# Reshaping a minibinder against a Bacteroidales protein

We start with a helical minibinder of 76 residues, resting against a Bacteroidales protein annotated as a predicted metal-binding, possibly nucleic acid-binding protein.

The starting design: GGGFMSFDELVIKLEEYLYENLGISPSIVDELLEKNNSGMEIVDFLIENGVSEEDILKIFPSPVRRYIRYKLRRRR

The target, possibly one domain of that protein: MNCKIGIRGLSNGEHPFHFKVDGSFFEAYESDTVSDAELDINVLITKEPGRMSLDLGITGDVTVKCDRCLADLKIPVDIQVPFSVMFSSYAEDAEEGVSDEVILLDGSSSEIDLGQIIYDYVNLSLPIKKVHPDGECDPEMMEKLKDILK

This is the structural model for those sequences.
């Protein structure tokens, strides 16, 4: 699983990249929440003189445990985030006048590592209450839980 | 759940903060959560109601800071 994109020597213009993220990615991050995933990562790097942008798209689904019935629950993910890629040792100056998310790299960087960004945005995109829609929980489990709670 | 990210703990903290600081009824918080709002949507709601970055971070874990900073830039 490699979420790094080499940026050394990119010509001006648009550069698309695509890769997949599965459960092993979340296992490597020791996620307590996401047990499996089937995600498509689409990246468009646009390079211009003195400017670089990265459009990140994350689509697919992740698997968690339902907070109500404890059975597996697939949650769809659809995230689109525009980034400005900046090469600066001064984070405060780099973000001035920019409305996009910011990826800050030092001047010697030859790649962009999206791993932590993907992990954080997927987690933030999930509902706070992680439950199946009403009536879609495992009925056998729901019956057992009702007996326990009496 | 682990730590302060358990659903029940998050709901309690969110309800307490909104009532104490914004006068928002716990029943309104319950309505927000019934719609399966994501962490992004809850953070957006807090920002729209004038909650500071530091107060949001008392409710949510610190990785949300970059998302908060992003959303604040877009409001300018």
């Amino acid at each position: 699983m490699n979420c790094k994109i080499g940026i050394r020597g990119l010509s001006n213009g648009e550069h698309p990249f695509h890769f997949k993220v599965d459960g092993s990615f979340f296992e490597a991050y020791e996620s307590d929440t996401v047990s499996d995933a089937e995600l498509d990562i689409n990246v468009l790097i646009t390079k211009e003189p003195g400017r670089m942008s990265l459009d990140l798209g994350i689509t697919g689904d992740v698997t968690v445990k339902c907070d109500r019935c404890l059975a597996d629950l697939k949650i769809p993910v659809d995230i689109q985030v525009p980034f400005s890629v900046m090469f600066s040792s001064y984070a405060e100056d780099a973000e001035e006048g920019v409305s996009d998310e910011v990826i800050l790299l030092d001047g010697s960087s030859s790649e962009i590592d999206l791993g932590q960004i993907i992990y954080d945005y997927v987690n933030l995109s999930l509902p706070i209450k992680k439950v199946h829609p009403d009536g879609e929980c495992d009925p056998e489990m729901m019956e057992k839980l009702k007996d326990i709670l009496k | 759940g682990g730590g302060f990210m358990s659903f029940d703990e998050l709901v309690i903290k969110l309800e307490e903060y909104l009532y104490e600081n914004l006068g928002i009824s716990p029943s309104i918080v319950d309505e927000l959560l019934e719609k399966n709002n994501s962490g992004m949507e809850i953070v957006d709601f807090l920002i729209e109601n004038g909650v500071s970055e530091e107060d949001i971070l008392k409710i949510f874990p610190s990785p949300v800071r970059r998302y908060i900073r992003y959303k604040l830039r877009r409001r300018r």

The binder's first two helices touch target I128, residues 36–40 run alongside target L124–I128, and helix 5 faces target Y121 and an acidic stretch from E95 to E101. Every structure and binding effect here is computed, not measured. We compare each variant with the current lead, initially this design.

## L10K/M40A/R73H

Binder L10 touches target I128, M40 lies against Y121, L124 and S125, and R73 forms salt bridges with E95 and E101. Substituting them is predicted to weaken binding greatly. No reliable pose emerges; lost hydrophobic contact and lost charge are both plausible causes.

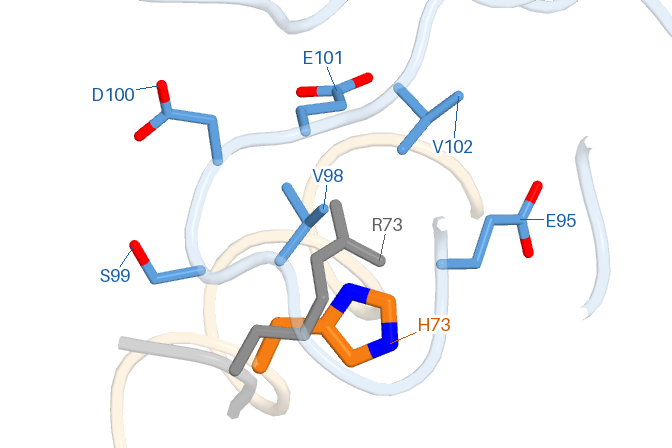
R73H near target E95, D100 and E101, with the old side chain gray, the new one orange and target residues blue. Dashes in these pictures mark polar contacts in a single prediction; the text goes by what most predictions agree on, which may be fewer bonds.

## N36I/G39M/R74Y

Binder N36 touches target P127, G39 makes backbone hydrogen bonds with L124 and L126, and R74 touches S99. Computed binding goes down sharply, and the pose is uncertain. Methionine may crowd the close backbone approach that glycine allows.

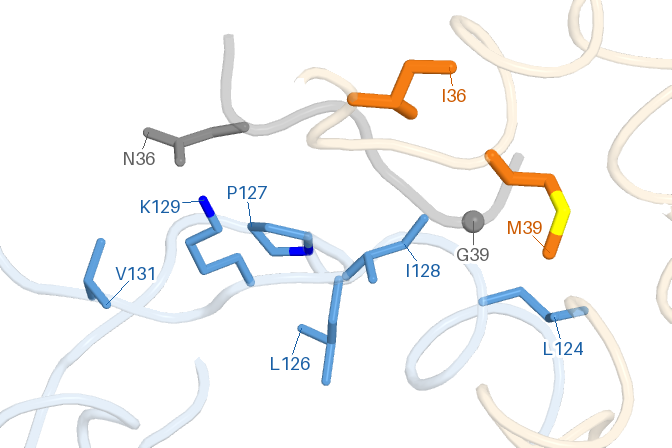
G39M and N36I near target L124, L126 and P127.

## F7Q/F60Y

Binder F7 rests on target I128 and K129, while F60 only grazes I128. This variant is a poorer predicted binder, with no dependable placement. Both substitutions add polarity near I128, which may prefer hydrocarbon neighbors.

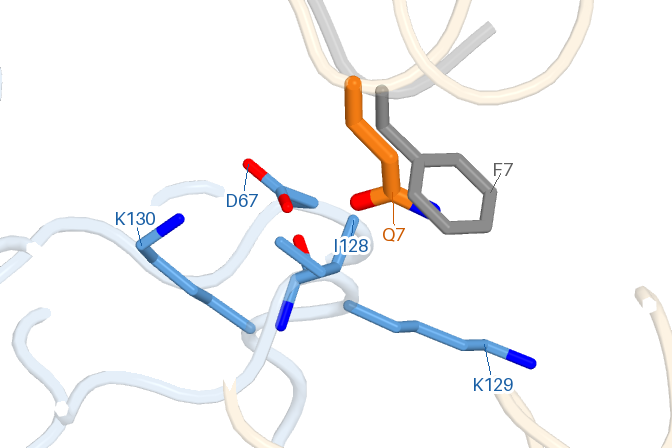
F7Q near target I128 and K129.

## L10N/P63K/Y67F

Besides L10 on target I128, we change binder P63, which brushes D120, and Y67, which lies against Y121 and L124. The variant is predicted to bind much worse. Without a trustworthy pose, we cannot separate the polar asparagine from the added charge or missing hydroxyl.

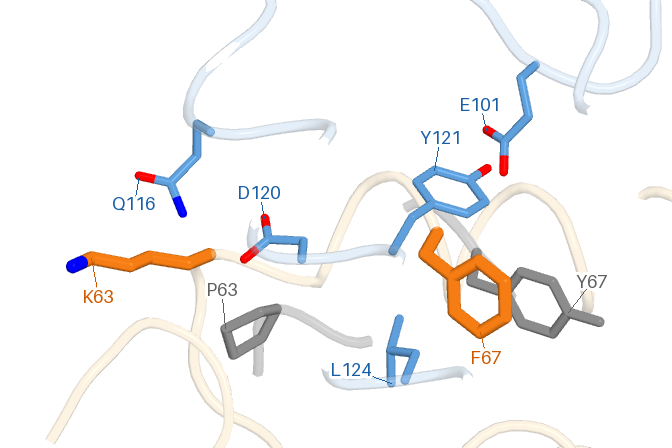
Y67F and P63K near target D120, Y121 and L124.

## R66H/R74Q

Binder R66 pairs with target E101, hydrogen-bonds to the V102 backbone and touches I117; R74 contacts S99. The substitutions are predicted to destabilize the complex. Its geometry is unresolved, but removing positive charge beside an acidic stretch is a likely cost.

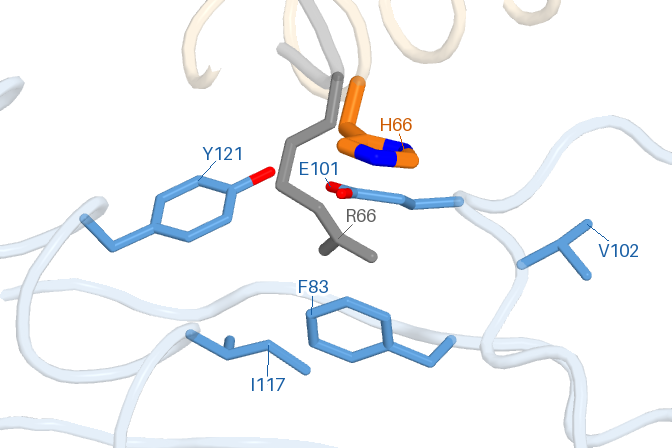
R66H near target E101, V102 and I117.

## L10I/R66Y

Binder L10, on target I128, becomes its isomer, and R66, the partner of E101, becomes aromatic. Computed binding drops steeply, leaving no clear pose. Like histidine, tyrosine probably cannot replace arginine's reach and charge, though isoleucine's branching could also matter.

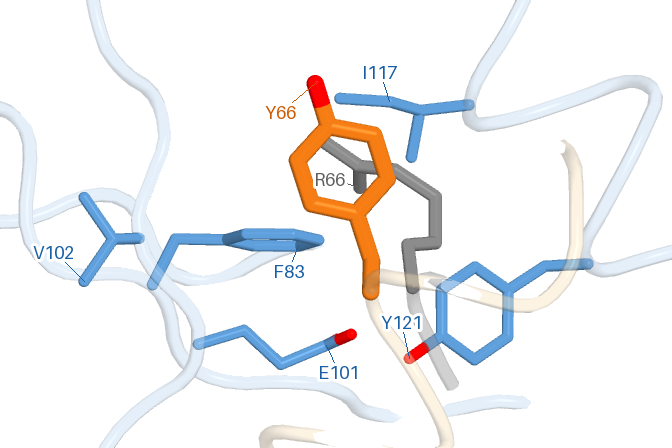
R66Y near target E101, V102 and I117.

## S38L/M40F

Binder S38 touches target S125, and M40 contacts Y121, L124 and S125. This is a far poorer predicted binder, with no settled position on the target. Added bulk may hold the neighboring backbones apart.

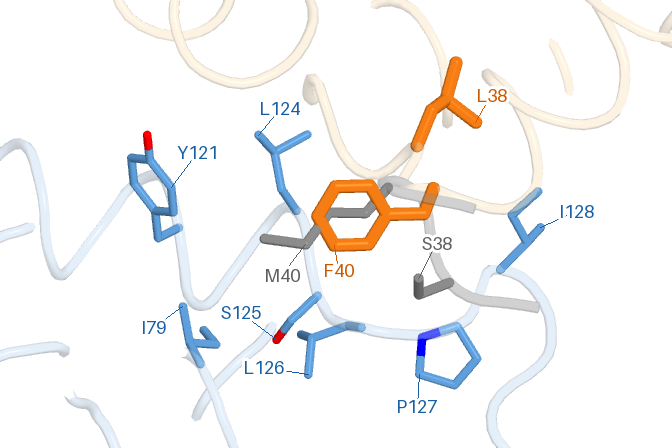
M40F and S38L near target Y121, L124 and S125.

## L10M/M40Y/R74S

We return to binder L10 on target I128, M40 beside Y121 and L124, and R74 on S99. The combination is predicted to destabilize the complex severely. Its pose is unreliable; a ring at 40 may fit badly, but either partner could be responsible.

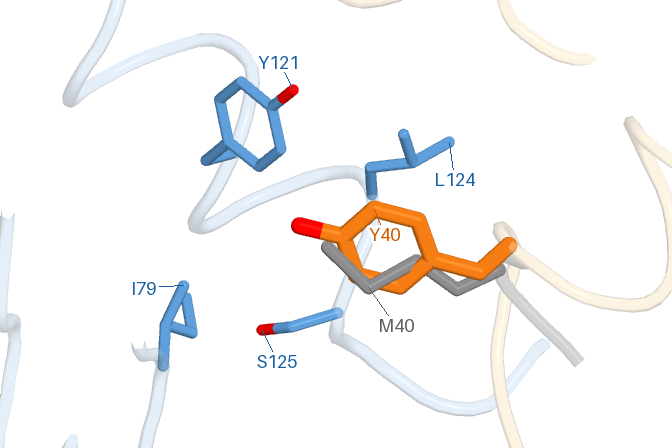
M40Y near target Y121, L124 and S125.

## G39S/P63S

Binder G39 hydrogen-bonds to the backbones of target L124 and L126, and P63 skims D120. This pair is predicted to strengthen binding and becomes the current lead.

S39 keeps the L124 bond and now nestles against that residue, although the L126 bond and binder N36's contact with P127 disappear. S63 still only skims D120. A small side chain at 39 may fill spare room, or losing proline may ease helix 5.

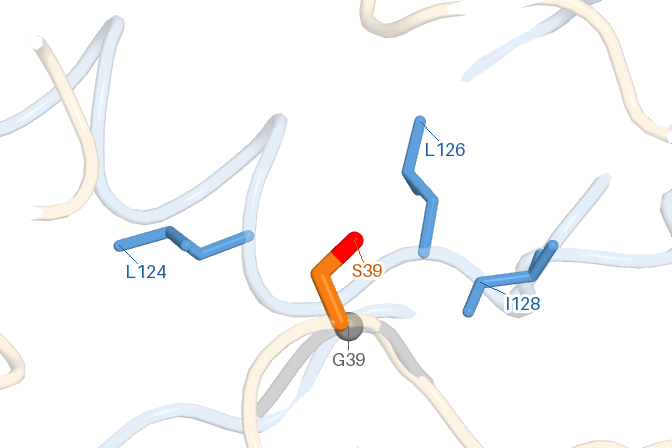
G39S near target L124 and L126.

## S38L/F60V/R74L

Binder S38 contacts target S125 and R74 contacts S99, while F60 has no lasting target contact. Computed binding falls far below the current lead's, with no credible pose. Leucine at 38 is again a suspect, though shrinking F60 might disturb the binder's own core.

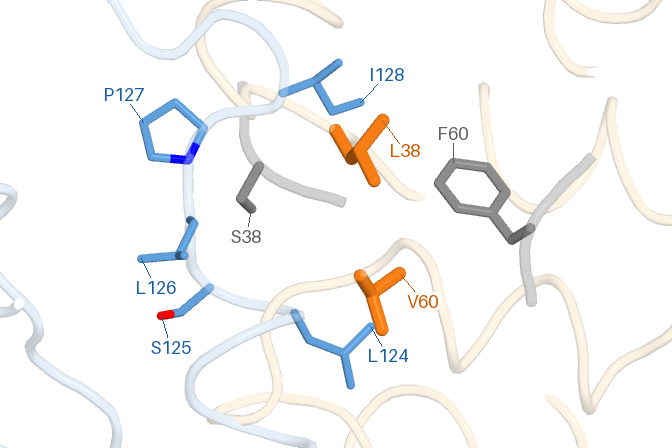
S38L and F60V near target S125 and I128, with the variant overlaid on the earlier design's pose.

## L10F/M40E

Binder L10 touches target I128; M40 touches Y121 and L124 and bonds to the L124 backbone. The variant is predicted to bind far worse and cannot be placed reliably. Either a bulky ring at 10 or a charge at 40 could be the cause.

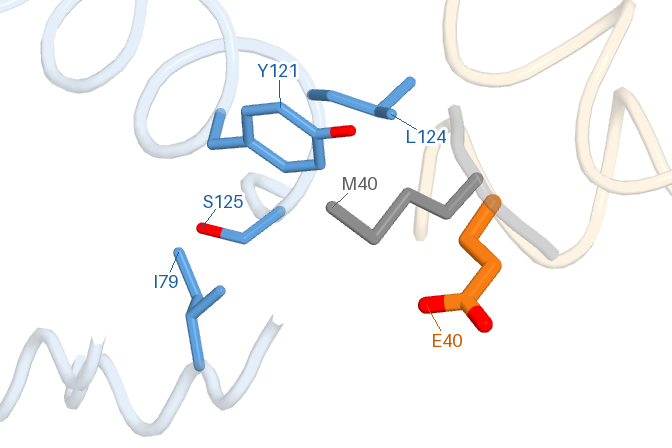
M40E near target Y121 and L124.

## G3N/N37P/M40E

Binder G3 hardly reaches target D32, N37 pairs backbones with I128, and M40 lies against Y121 and L124. Computed binding goes up, and we carry all three substitutions into the current lead.

N3 hydrogen-bonds to target D32 and the E30 and D32 backbones, and touches S31. P37 keeps the backbone bond and adds contact with I128, perhaps also stiffening the loop. E40 retains L124 but leaves Y121. Elsewhere, binder N36 bonds to the target K129 backbone and S63 to Q116, while binder V64, Y70 and R74 lose touch with target L124, V81 and S99, respectively.

The credit is shared. Because glutamate is tolerated here, L10F looks the likelier problem in the previous variant.

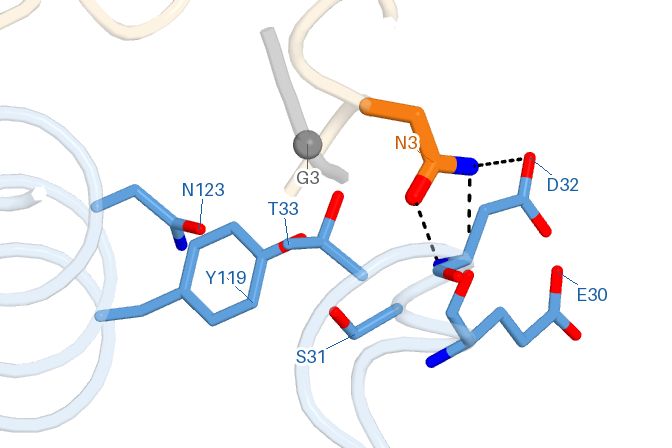
G3N near target E30, S31 and D32.

## N36W/Y70H

Binder N36 touches target K129 and bonds to its backbone, while Y70 lies over D100 and E101. These substitutions are predicted to weaken binding substantially, and no firm pose remains. Tryptophan may be too bulky for the loop, and histidine offers less surface than tyrosine.

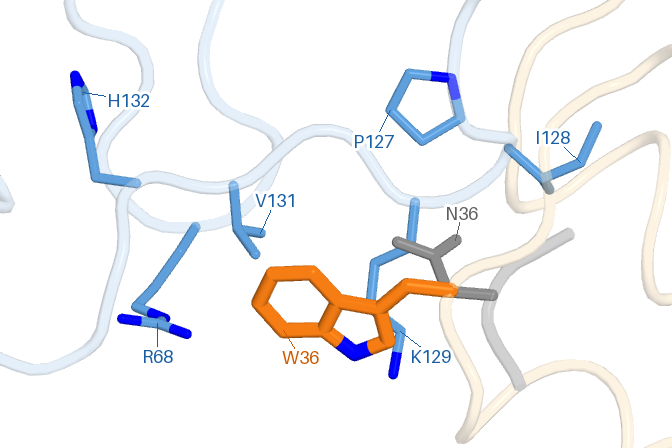
N36W near target P127, I128 and K129.

## F7L/R73P

Binder F7 rests on target I128 and K129, and R73 currently bonds to the D100 backbone. The result is a poorer predicted binder. L7 keeps both neighbors, whereas P73 loses sustained contact. Proline is the likelier culprit, since it cannot donate a hydrogen bond and tends to disrupt helices.

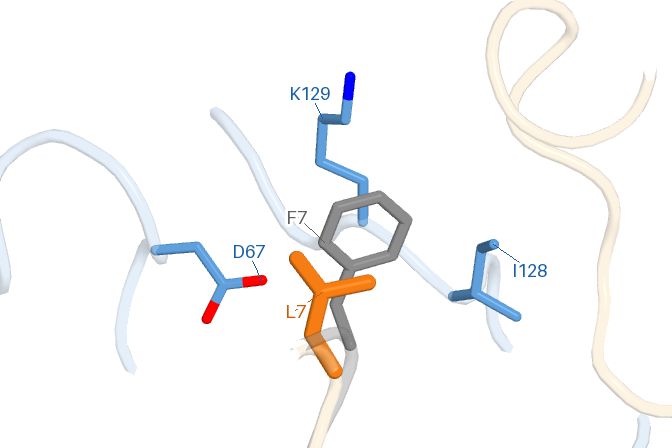
F7L near target I128 and K129.

## F7Y/S38T

Binder F7, on target I128 and K129, gains a hydroxyl, and S38, on S125, gains a methyl. This variant is predicted to bind better and takes over as the current lead.

Y7 keeps the same neighbors, and T38 reaches target L126 as well as S125. Binder R74 gains a bond to the target S99 backbone, although N3 loses a bond to D32 and R66 its salt bridge with E101. Threonine may add contact without leucine's bulk, but we cannot separate its effect from tyrosine's.

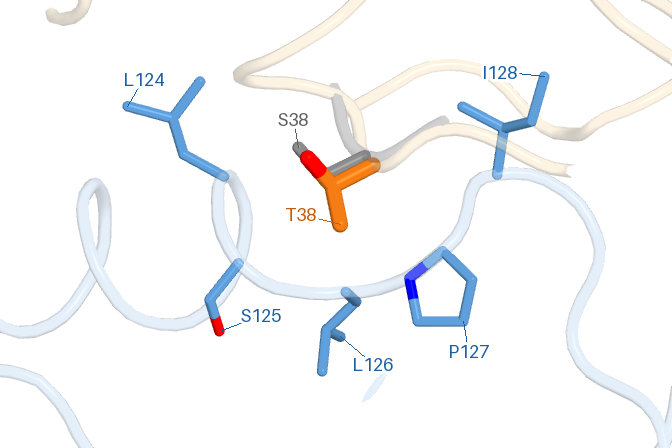
S38T near target S125 and L126.

## N36I/R74Y

Binder N36 and R74 hydrogen-bond to the backbones of target K129 and S99, respectively. Computed binding goes down. I36 merely grazes target P127 and K129, Y74 makes no lasting contact, and binder L33 leaves I128. Losing those hydrogen bonds may contribute. The earlier, larger drop with this pair included G39M, hinting that methionine added harm, though the background differed.

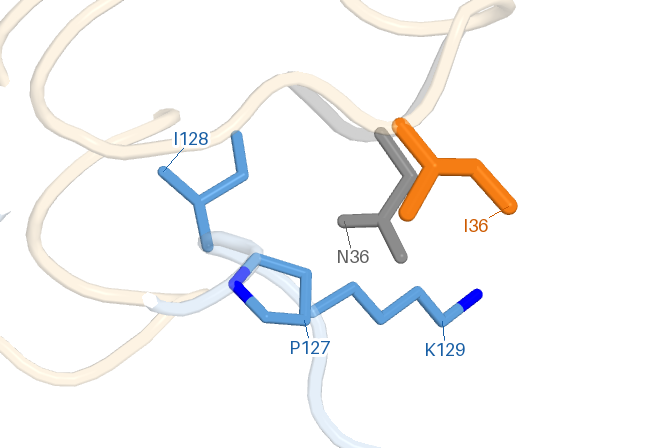
N36I near target P127 and K129.

## T38L/R73K

Binder T38 touches target S125 and L126; R73 pairs with E95 and bonds to the V98 and D100 backbones. We get a much poorer predicted binder with an undetermined pose. Leucine at 38 again accompanies a large loss, and lysine keeps arginine's charge without its spread of hydrogen-bond donors.

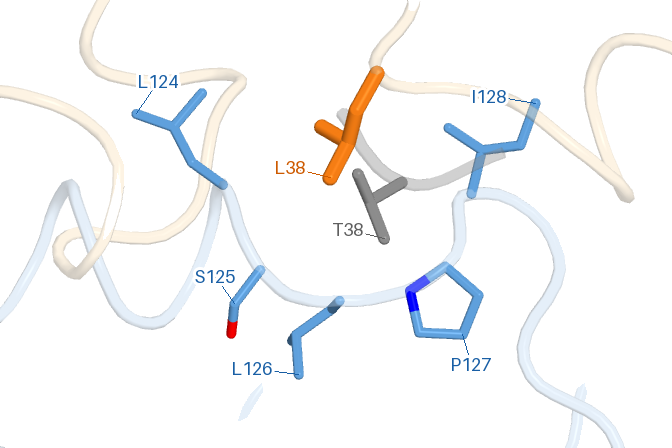
T38L near target S125 and L126, with the variant overlaid on the earlier design's pose.

## V11A/I42V/R74L

Binder V11 has no persistent target contact, I42 touches target I128, and R74 bonds to the S99 backbone. Computed binding is essentially unchanged, so we keep the current lead.

A11 stays out of contact, V42 still touches I128, and L74 rests on S99 without the bond. Binder N3 regains its bond to target D32, while L33 leaves I128. Arginine at 74 therefore seems dispensable, unless these shifts offset its loss.

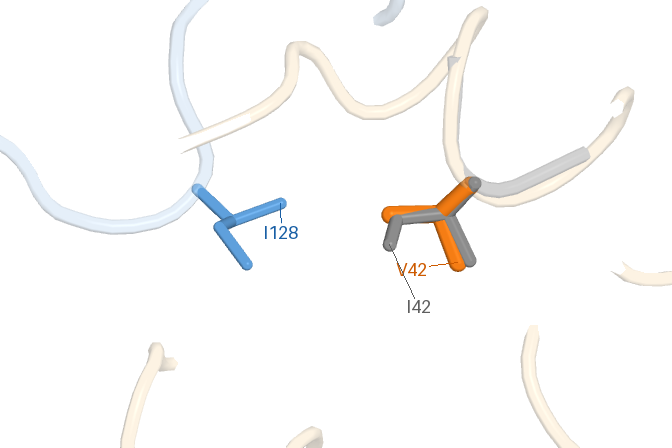
I42V near target I128.

## What the target asks of a binder

The best design carries G3N/F7Y/N37P/S38T/G39S/M40E/P63S. It is predicted to bind far better than the start, with a confidently modelled interface.

Its sequence: GGNFMSYDELVIKLEEYLYENLGISPSIVDELLEKNPTSEEIVDFLIENGVSEEDILKIFPSSVRRYIRYKLRRRR

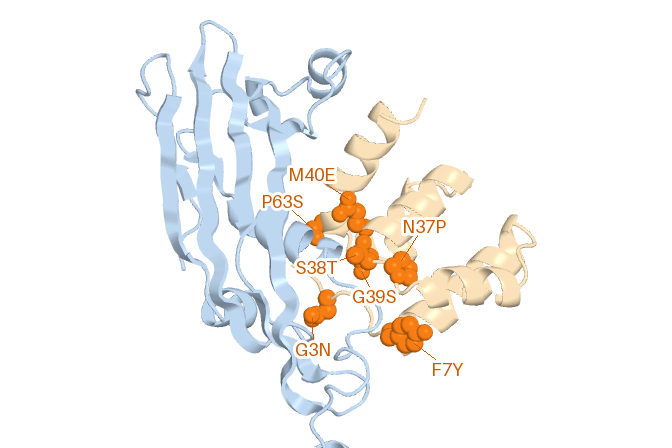
The whole final complex, with the target pale blue, the binder pale orange and side chains that differ from the start as orange spheres.

The predictions favor a hydrophobic surround for target I128, supplied by binder Y7, L10, L33, P37 and I42. Keep an aromatic ring at 7 and leucine at 10, where every replacement accompanies a large predicted loss.

Along target L124–K129, they favor close backbone pairing, with asparagine at binder 36, proline at 37 and small residues at 38 and 39. Glutamate is accommodated at 40. Avoid leucine at 38, methionine at 39 and rings at 36 or 40.

On binder helix 5, they favor arginines at 66 and 73 facing the acidic stretch, tyrosine at 67 against target Y121 and L124, and tyrosine at 70 over D100 and E101; position 74 looks more forgiving. Small polar residues complete the interface, with binder N3 bonding to target E30 and D32, and binder S63 to target Q116 and D120. Since every variant combines substitutions, each preference remains an inference.